A helical minibinder against a Nocardia histidine kinase

A methionine lay exposed on a helix of the target, its flexible, nonpolar side chain close to a histidine and a pair of leucines. Acidic residues and arginines occupied other parts of the same site. The target was a multi-sensor signal transduction histidine kinase from Nocardia, or possibly a single domain of it. All structures and changes in binding described here were computational predictions, not experimental observations.

The target sequence was: MTRARHSPCPQDPQYSTGSASTSAPPDPLDLDFRADASQLPVVRNALRDWLNRSAMTADQQMDVVLAVGEACTNAVEHGHRGDGATIRLRALIEGNVLRVTVRDAGCWRPPVDDPASFRGHGIAMMRALMDSVRVCPGDSGTVVEMDVLVRR

The binder began as: MREEIEKAAFEAIKDDFSIEKAREAQRKLYREVKDSGDPALLDAFDEVMTEMFLTVLAALAREEAERERRRR

On the starting binder's second helix, R23 and R27 formed salt bridges with target D63 and D59, respectively, while Q26 and Y30 lay against target M62. On its third helix, D46 paired with target R44 and R48, and T50, F53, L54 and L57 gathered around the exposed methionine, target M125. Each mutant was made from the best design so far, called the parent sequence, and compared with it. Changes always refer to the binder.

The mutant R27V/D46K/A58R was expected to hurt binding severely, and no reliable bound arrangement emerged. Valine could not replace the salt bridge from binder R27 to target D59, and lysine brought a positive charge to the position that had paired with target R44 and R48. Either could have been costly, as could the bulky arginine near target H121.

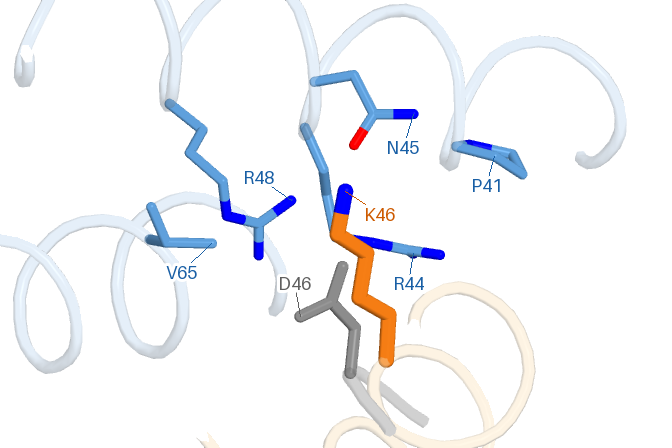
D46K laid onto the parent's pose near target P41, R44, N45 and R48, with the old side chain gray, the new one orange and target residues blue. These views use one predicted model apiece and draw its polar contacts as dashes; the text goes by what most predictions agree on, which may be fewer bonds.

Y30E/D46E/L54G was also expected to hurt badly, leaving the binder's placement uncertain. Position 46 kept its charge on a longer side chain, but the binder gave up the ring that had covered target M62 and the leucine that had met target F118, H121 and M125. Lost nonpolar contact was a plausible cause.

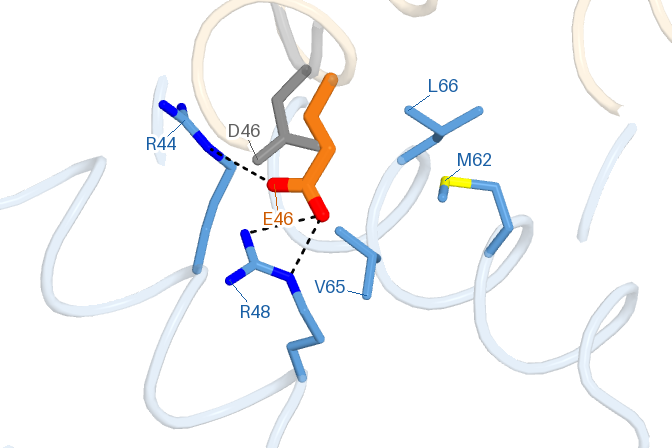
Binder change D46E beside target R44, R48, M62, V65 and L66.

R23K/K34R/L60E was expected to help, and it became the parent sequence. Where binder R23 had paired with target D63, the lysine donated a hydrogen bond to the backbone of target A128. Binder R27 took over the bridge to D63, and binder I19 settled against A128. The second helix thus seemed to gain an attachment while keeping the acid paired. Positions 34 and 60 had no lasting target contact before or after, although their contribution could not be excluded.

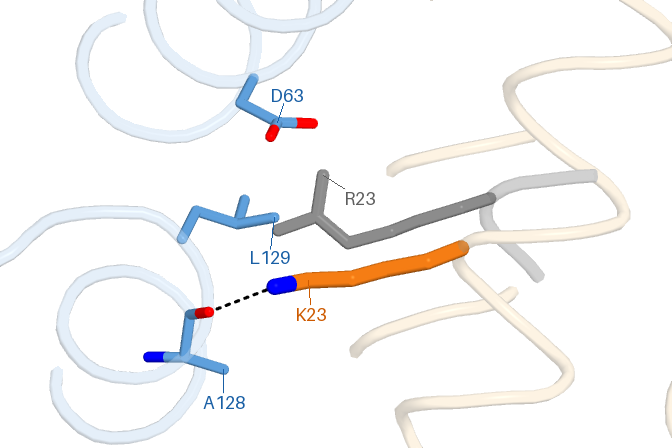
Binder change R23K with target D63, A128 and L129.

The combination R27Y/R34N/L42Y was expected to hurt greatly, and it gave no dependable complex. Tyrosine lacked the charge with which binder R27 had engaged target D59 and D63, a likely source of the loss. On the third helix, another tyrosine replaced the smaller leucine that had rested against target R48.

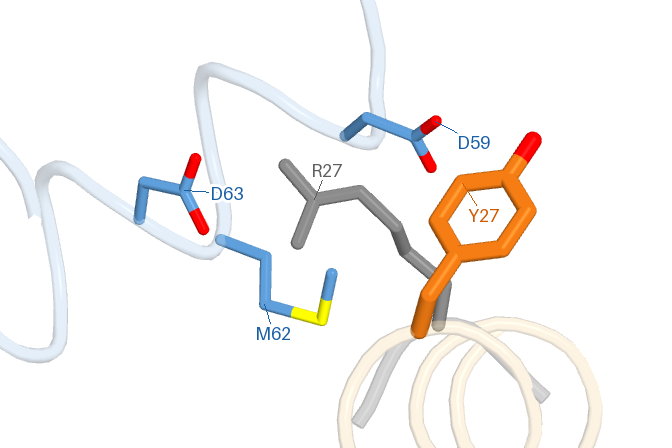
R27Y overlaid on the parent's pose, with target D59, M62 and D63.

D38T/M49I/L54F was expected to hurt substantially. Binder position 38, in a loop, stayed free of steady contact, and position 49 still met target L66. The new phenylalanine kept target H121 and M125 and reached E70 and G122 as well. Elsewhere, contacts shifted: binder L42 left target R48, and binder D43 traded target N45 for P41 and R44. The larger ring may have disturbed the seating of the third helix.

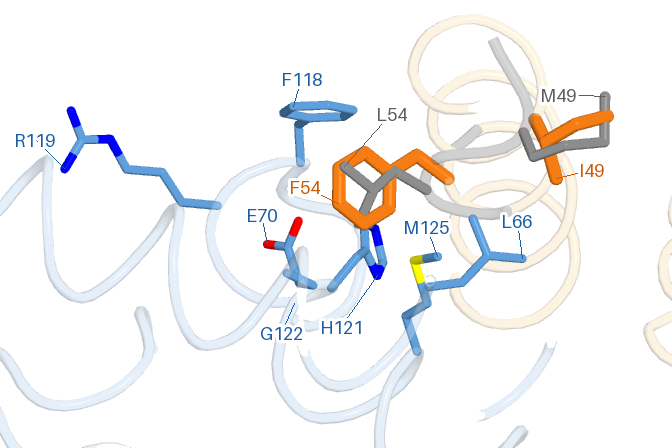
L54F and M49I among target L66, E70, H121, G122 and M125.

The changes Q26E/P39Q/L41A were expected to help and were carried forward into the parent sequence. Early in the third helix, binder Q39 formed a hydrogen bond to target N45, which a proline side chain cannot do. Position 41 remained out of contact. Binder E26 lay against target M62 and L66 as the glutamine had, but placed its negative charge near target D63, and binder R27 slipped off M62. The new hydrogen bond may have outweighed these apparent costs, though no change was tested alone.

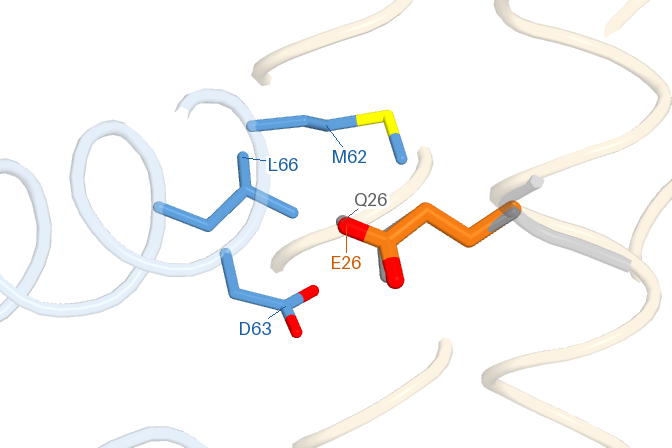
Binder change Q26E beside target M62, D63 and L66.

E26Q/Y30F/F45E was expected to hurt markedly. Restoring glutamine removed the like charge near target D63, but the residue now met target L66 without M62. Binder F30 kept M62 and added target R48, whereas E45 lost the contact that F45 had made with M62. Since glutamine had served in earlier parents, exchanging the ring at position 45 for a charge seemed the likelier problem.

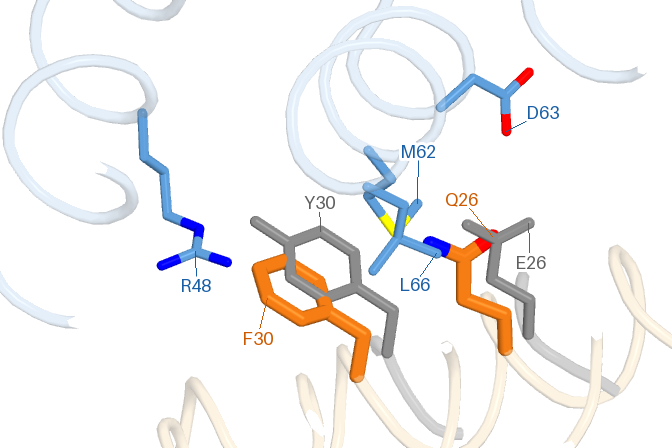
E26Q and Y30F with target R48, M62, D63 and L66.

On the third helix, F53M/L57D/A58I was expected to hurt severely. The binder could not be positioned with confidence. In the parent sequence, F53 had spanned target L66, M125 and L129, and L57 had covered target A124 and M125. Burying an aspartate on such a surface means stripping water from an unpaired charge, which probably compounded the loss of the ring.

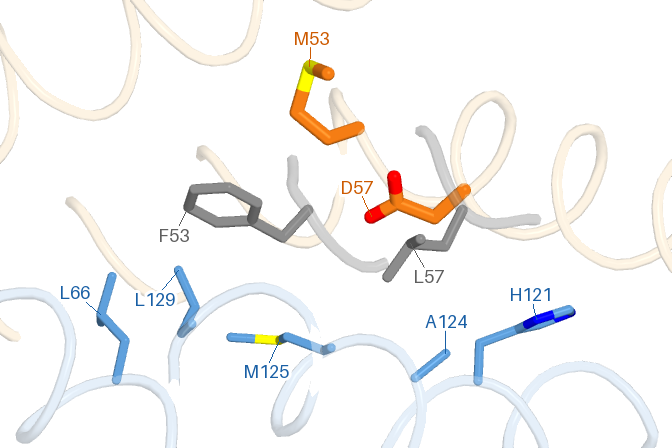
L57D and F53M laid onto the parent's pose, near target L66, A124, M125 and L129.

With K23E/E26V/L54M, the changes were expected to hurt by a wide margin. Glutamate could not donate the lysine's hydrogen bond to the backbone of target A128, and binder I19 also left that residue. Binder V26 kept target M62 but missed L66, which binder F53 lost too. Binder M54 spread onto target E70, F118 and G122, yet this and other gains apparently did not compensate.

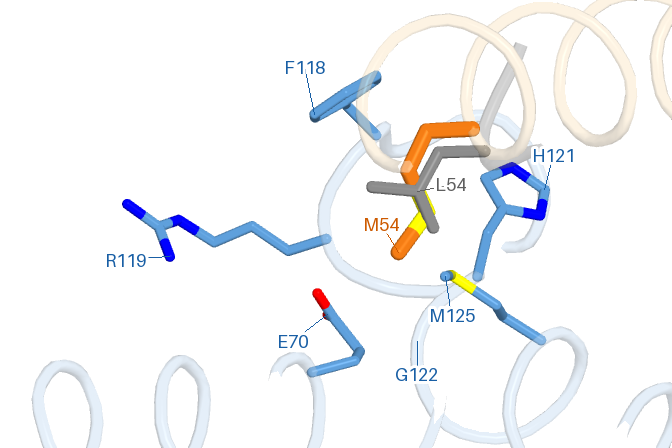
L54M among target E70, F118, H121, G122 and M125.

R34L/Q39Y/D46F was expected to hurt, though less than the earlier setbacks. Binder F46 lay against target R44, R48, V65 and L66, but could not form the aspartate's salt bridges. Binder positions 39 and 43 lost their hydrogen bonds to target N45, while position 34 remained marginal. The added nonpolar contact, and a new bridge from binder D43 to target R44, may have softened the loss.

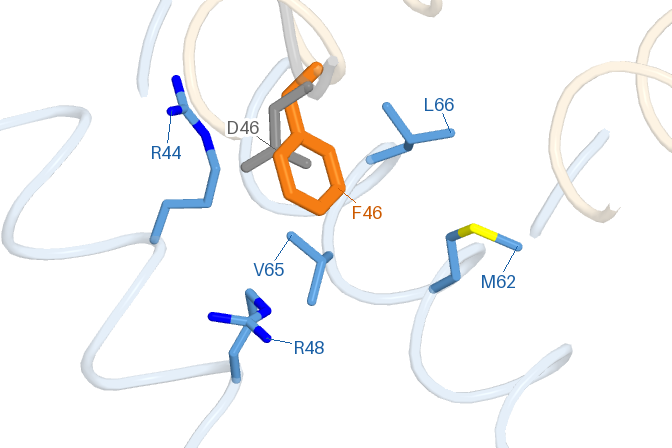
D46F beside target R44, R48, V65 and L66.

The mutant K23H/A58P/A61L was expected to hurt greatly, and it bound in a different modelled orientation. Binder H23 lay on target M125 instead of bonding to the backbone of A128. Binder P58 met target F118, and L61 only grazed target F118 and H121. Proline may have distorted the third helix, but the rearrangement obscured the role of each change.

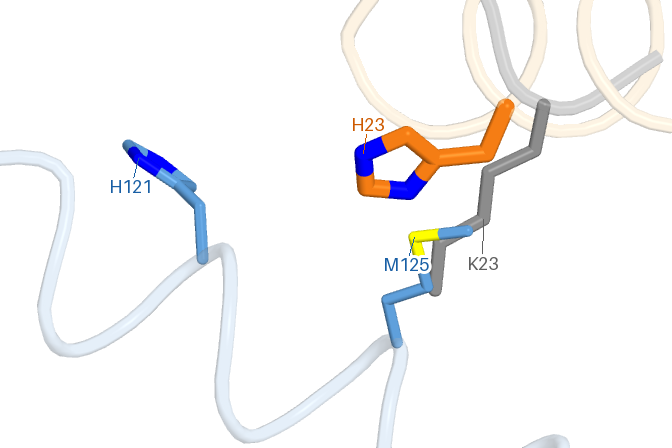
K23H near target H121 and M125, with the parent binder laid onto the new pose.

E26F/R27F/A58E was expected to hurt heavily. Binder F27 rested on target A58, D59 and M62 without the arginine's salt bridges, F26 scarcely reached target M62, and E58 lay against target H121. Binder K23 turned to target D63, and both it and I19 let go of target A128. Aromatic contact seemed a poor substitute for charge pairing along this acidic edge.

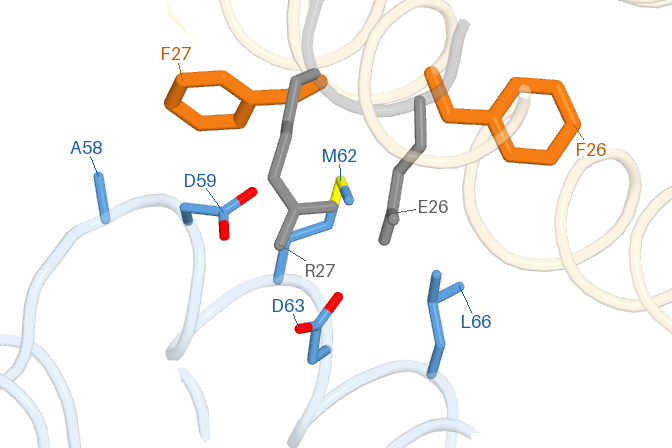
R27F and E26F with target A58, D59, M62, D63 and L66.

R27A/D46M/A58F was expected to hurt sharply, and no trustworthy binding mode was found. The changes removed the binder charges that had paired with target D59 and D63 on one side and R44 and R48 on the other, while adding bulk near target H121. The result suggested that losing these pairings could be damaging even without a charge reversal.

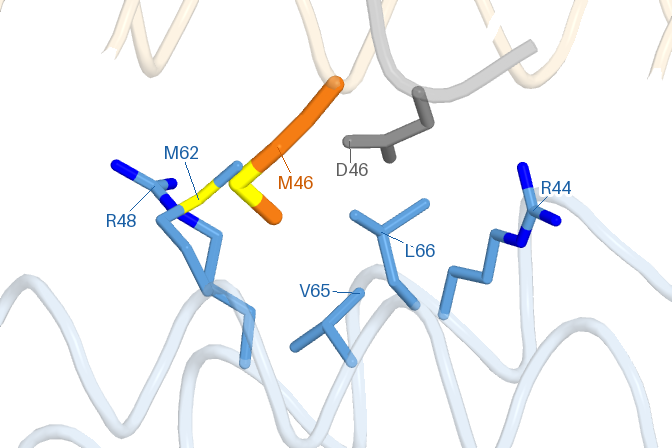
D46M near target R44, R48, M62, V65 and L66.

L42K/L54Y/A58V was likewise expected to hurt badly, with the complex left poorly defined. Judging from the parent sequence, the lysine would have faced the like charge of target R48, and the tyrosine would have needed more room than leucine beside target H121 and M125. Neither explanation could be checked against new contacts.

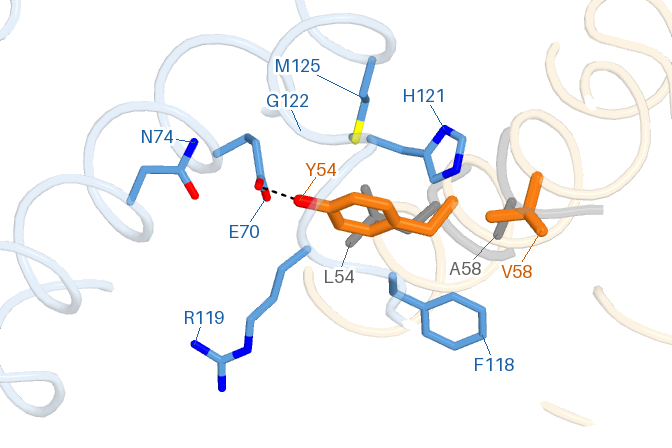
Binder changes L54Y and A58V near target E70, F118, H121 and M125.

Three tyrosines, E26Y/L42Y/F53Y, were expected to hurt severely. No convincing placement resulted. Each enlarged a side chain already in contact, at target M62 and L66, at R48, and around M125, respectively. At binder position 53, the added hydroxyl may have lacked a partner among target L66, M125 and L129.

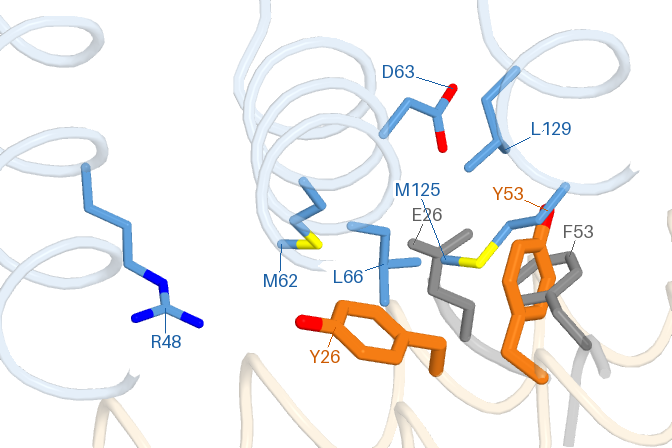
E26Y and F53Y with target M62, D63, L66, M125 and L129.

On the second helix, K23E/E26D/Y30D was expected to hurt a great deal, and the binder's position became indeterminate. It had lost its donor to target A128 and a ring on target M62. The resulting row of carboxylates probably also repelled target D59 and D63.

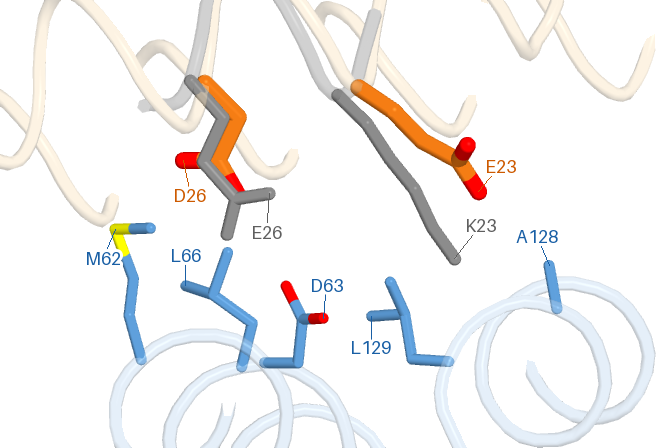
E26D and K23E overlaid on the parent's pose, with target M62, D63, L66 and A128.

R34Q/F53L/L57F was expected to hurt strongly. Binder L53 retained target M125 but no longer reached L66 or L129, whereas F57 added target H121 and A128 to its neighbours. Binder Q34 made no stable contact. Meanwhile, binder I19 and K23 lost target A128, and R27 lost its bridge to target D59. Moving the ring one helical turn appeared to loosen the second helix, despite preserving the nonpolar character of the third.

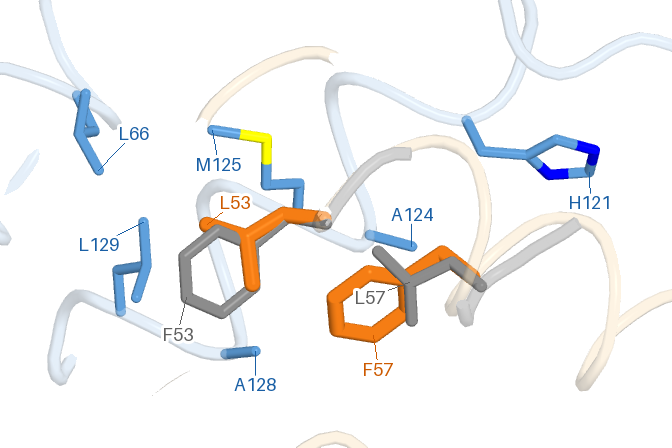
L57F and F53L among target L66, H121, A124, M125, A128 and L129.

The changes K23L/Y30M/F45Y were expected to hurt drastically and yielded no credible bound structure. Leucine could not supply the hydrogen bond to the backbone of target A128, and binder Y30 and F45, which had lain against target M62, were both altered. Which loss mattered most remained unclear.

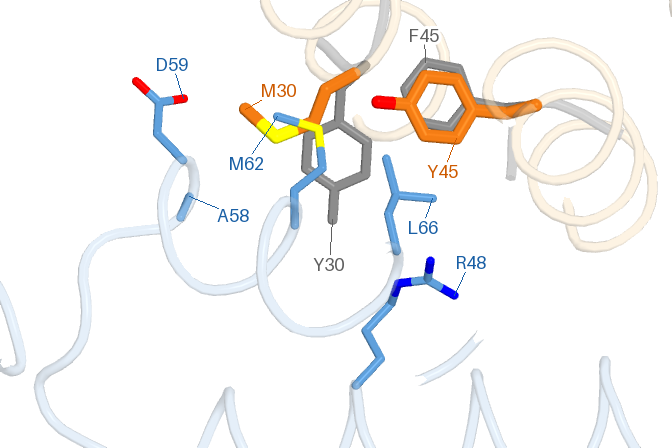
Y30M and F45Y laid onto the parent's pose, near target R48, D59, M62 and L66.

E26M/L42Q/L54E was expected to hurt severely. Binder E54 gave up the leucine's contact with target H121 and M125 and sat near the like charge of target E70, a plausible double penalty. Binder Q42 still met target R48, but M26 only brushed target M62. Binder K23 switched to target D63, I19 left target A128, and D43 lost its hydrogen bond to target N45.

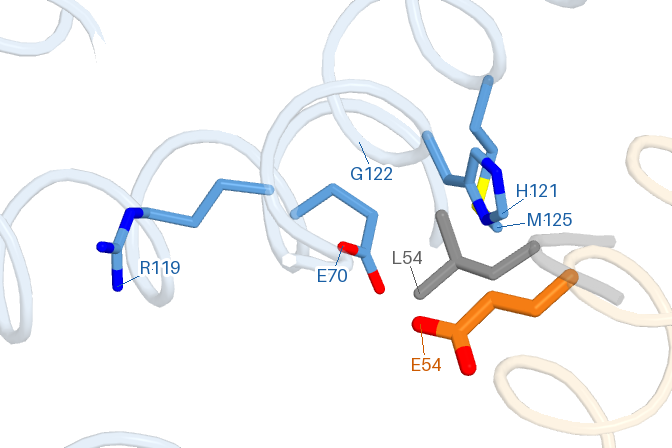
L54E beside target E70, R119, H121, G122 and M125.

The best design overall therefore combined R23K/K34R/L60E with Q26E/P39Q/L41A. It was predicted to bind better than the starting design, and its interface was modelled with confidence.

Its sequence was: MREEIEKAAFEAIKDDFSIEKAKEAERKLYREVRDSGDQAALDAFDEVMTEMFLTVLAAEAREEAERERRRR

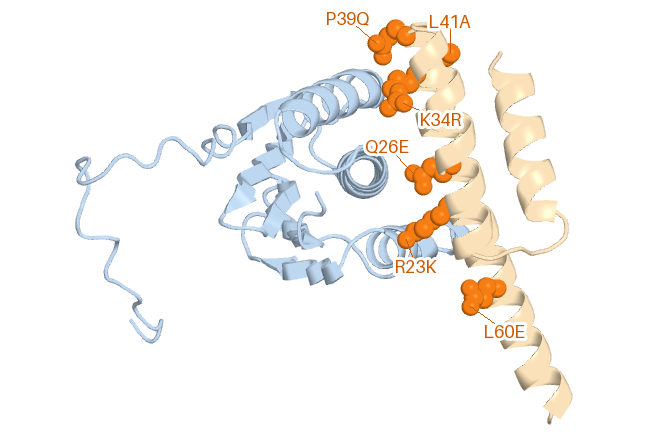
The final complex, with the target pale blue, the binder pale orange and side chains that differ from the start as orange spheres.

The predictions favored a closely fitted nonpolar centre. Binder F53 spanned target L66, M125 and L129, supported by T50, L54 and L57 around M125 and by M49 on L66. The binder's aromatic Y30 and F45 covered target M62, alongside E26, whose charge was tolerated near target D63. Around this centre, the preferred side chains were complementary and polar: arginine at binder position 27 for target D59 and D63, aspartate at 46 for target R44 and R48, lysine at 23 for the backbone of target A128, and hydrogen-bonding groups at 39 and 43 for target N45. Binder I19 and L42 added aliphatic contact with target A128 and R48, respectively.

The predictions disfavored mutants that removed the charges at binder positions 27 and 46, put acids at 30, 45, 54 or 57, or replaced F53. Larger side chains at 54 and 57 sometimes reached more of the target, but never appeared in an improved design. Because every mutant carried several changes, these preferences remained inferences. Together they pointed to a binder that covered the target's methionines with nonpolar groups of the right size and met the flanking aspartates and arginines with opposite charges.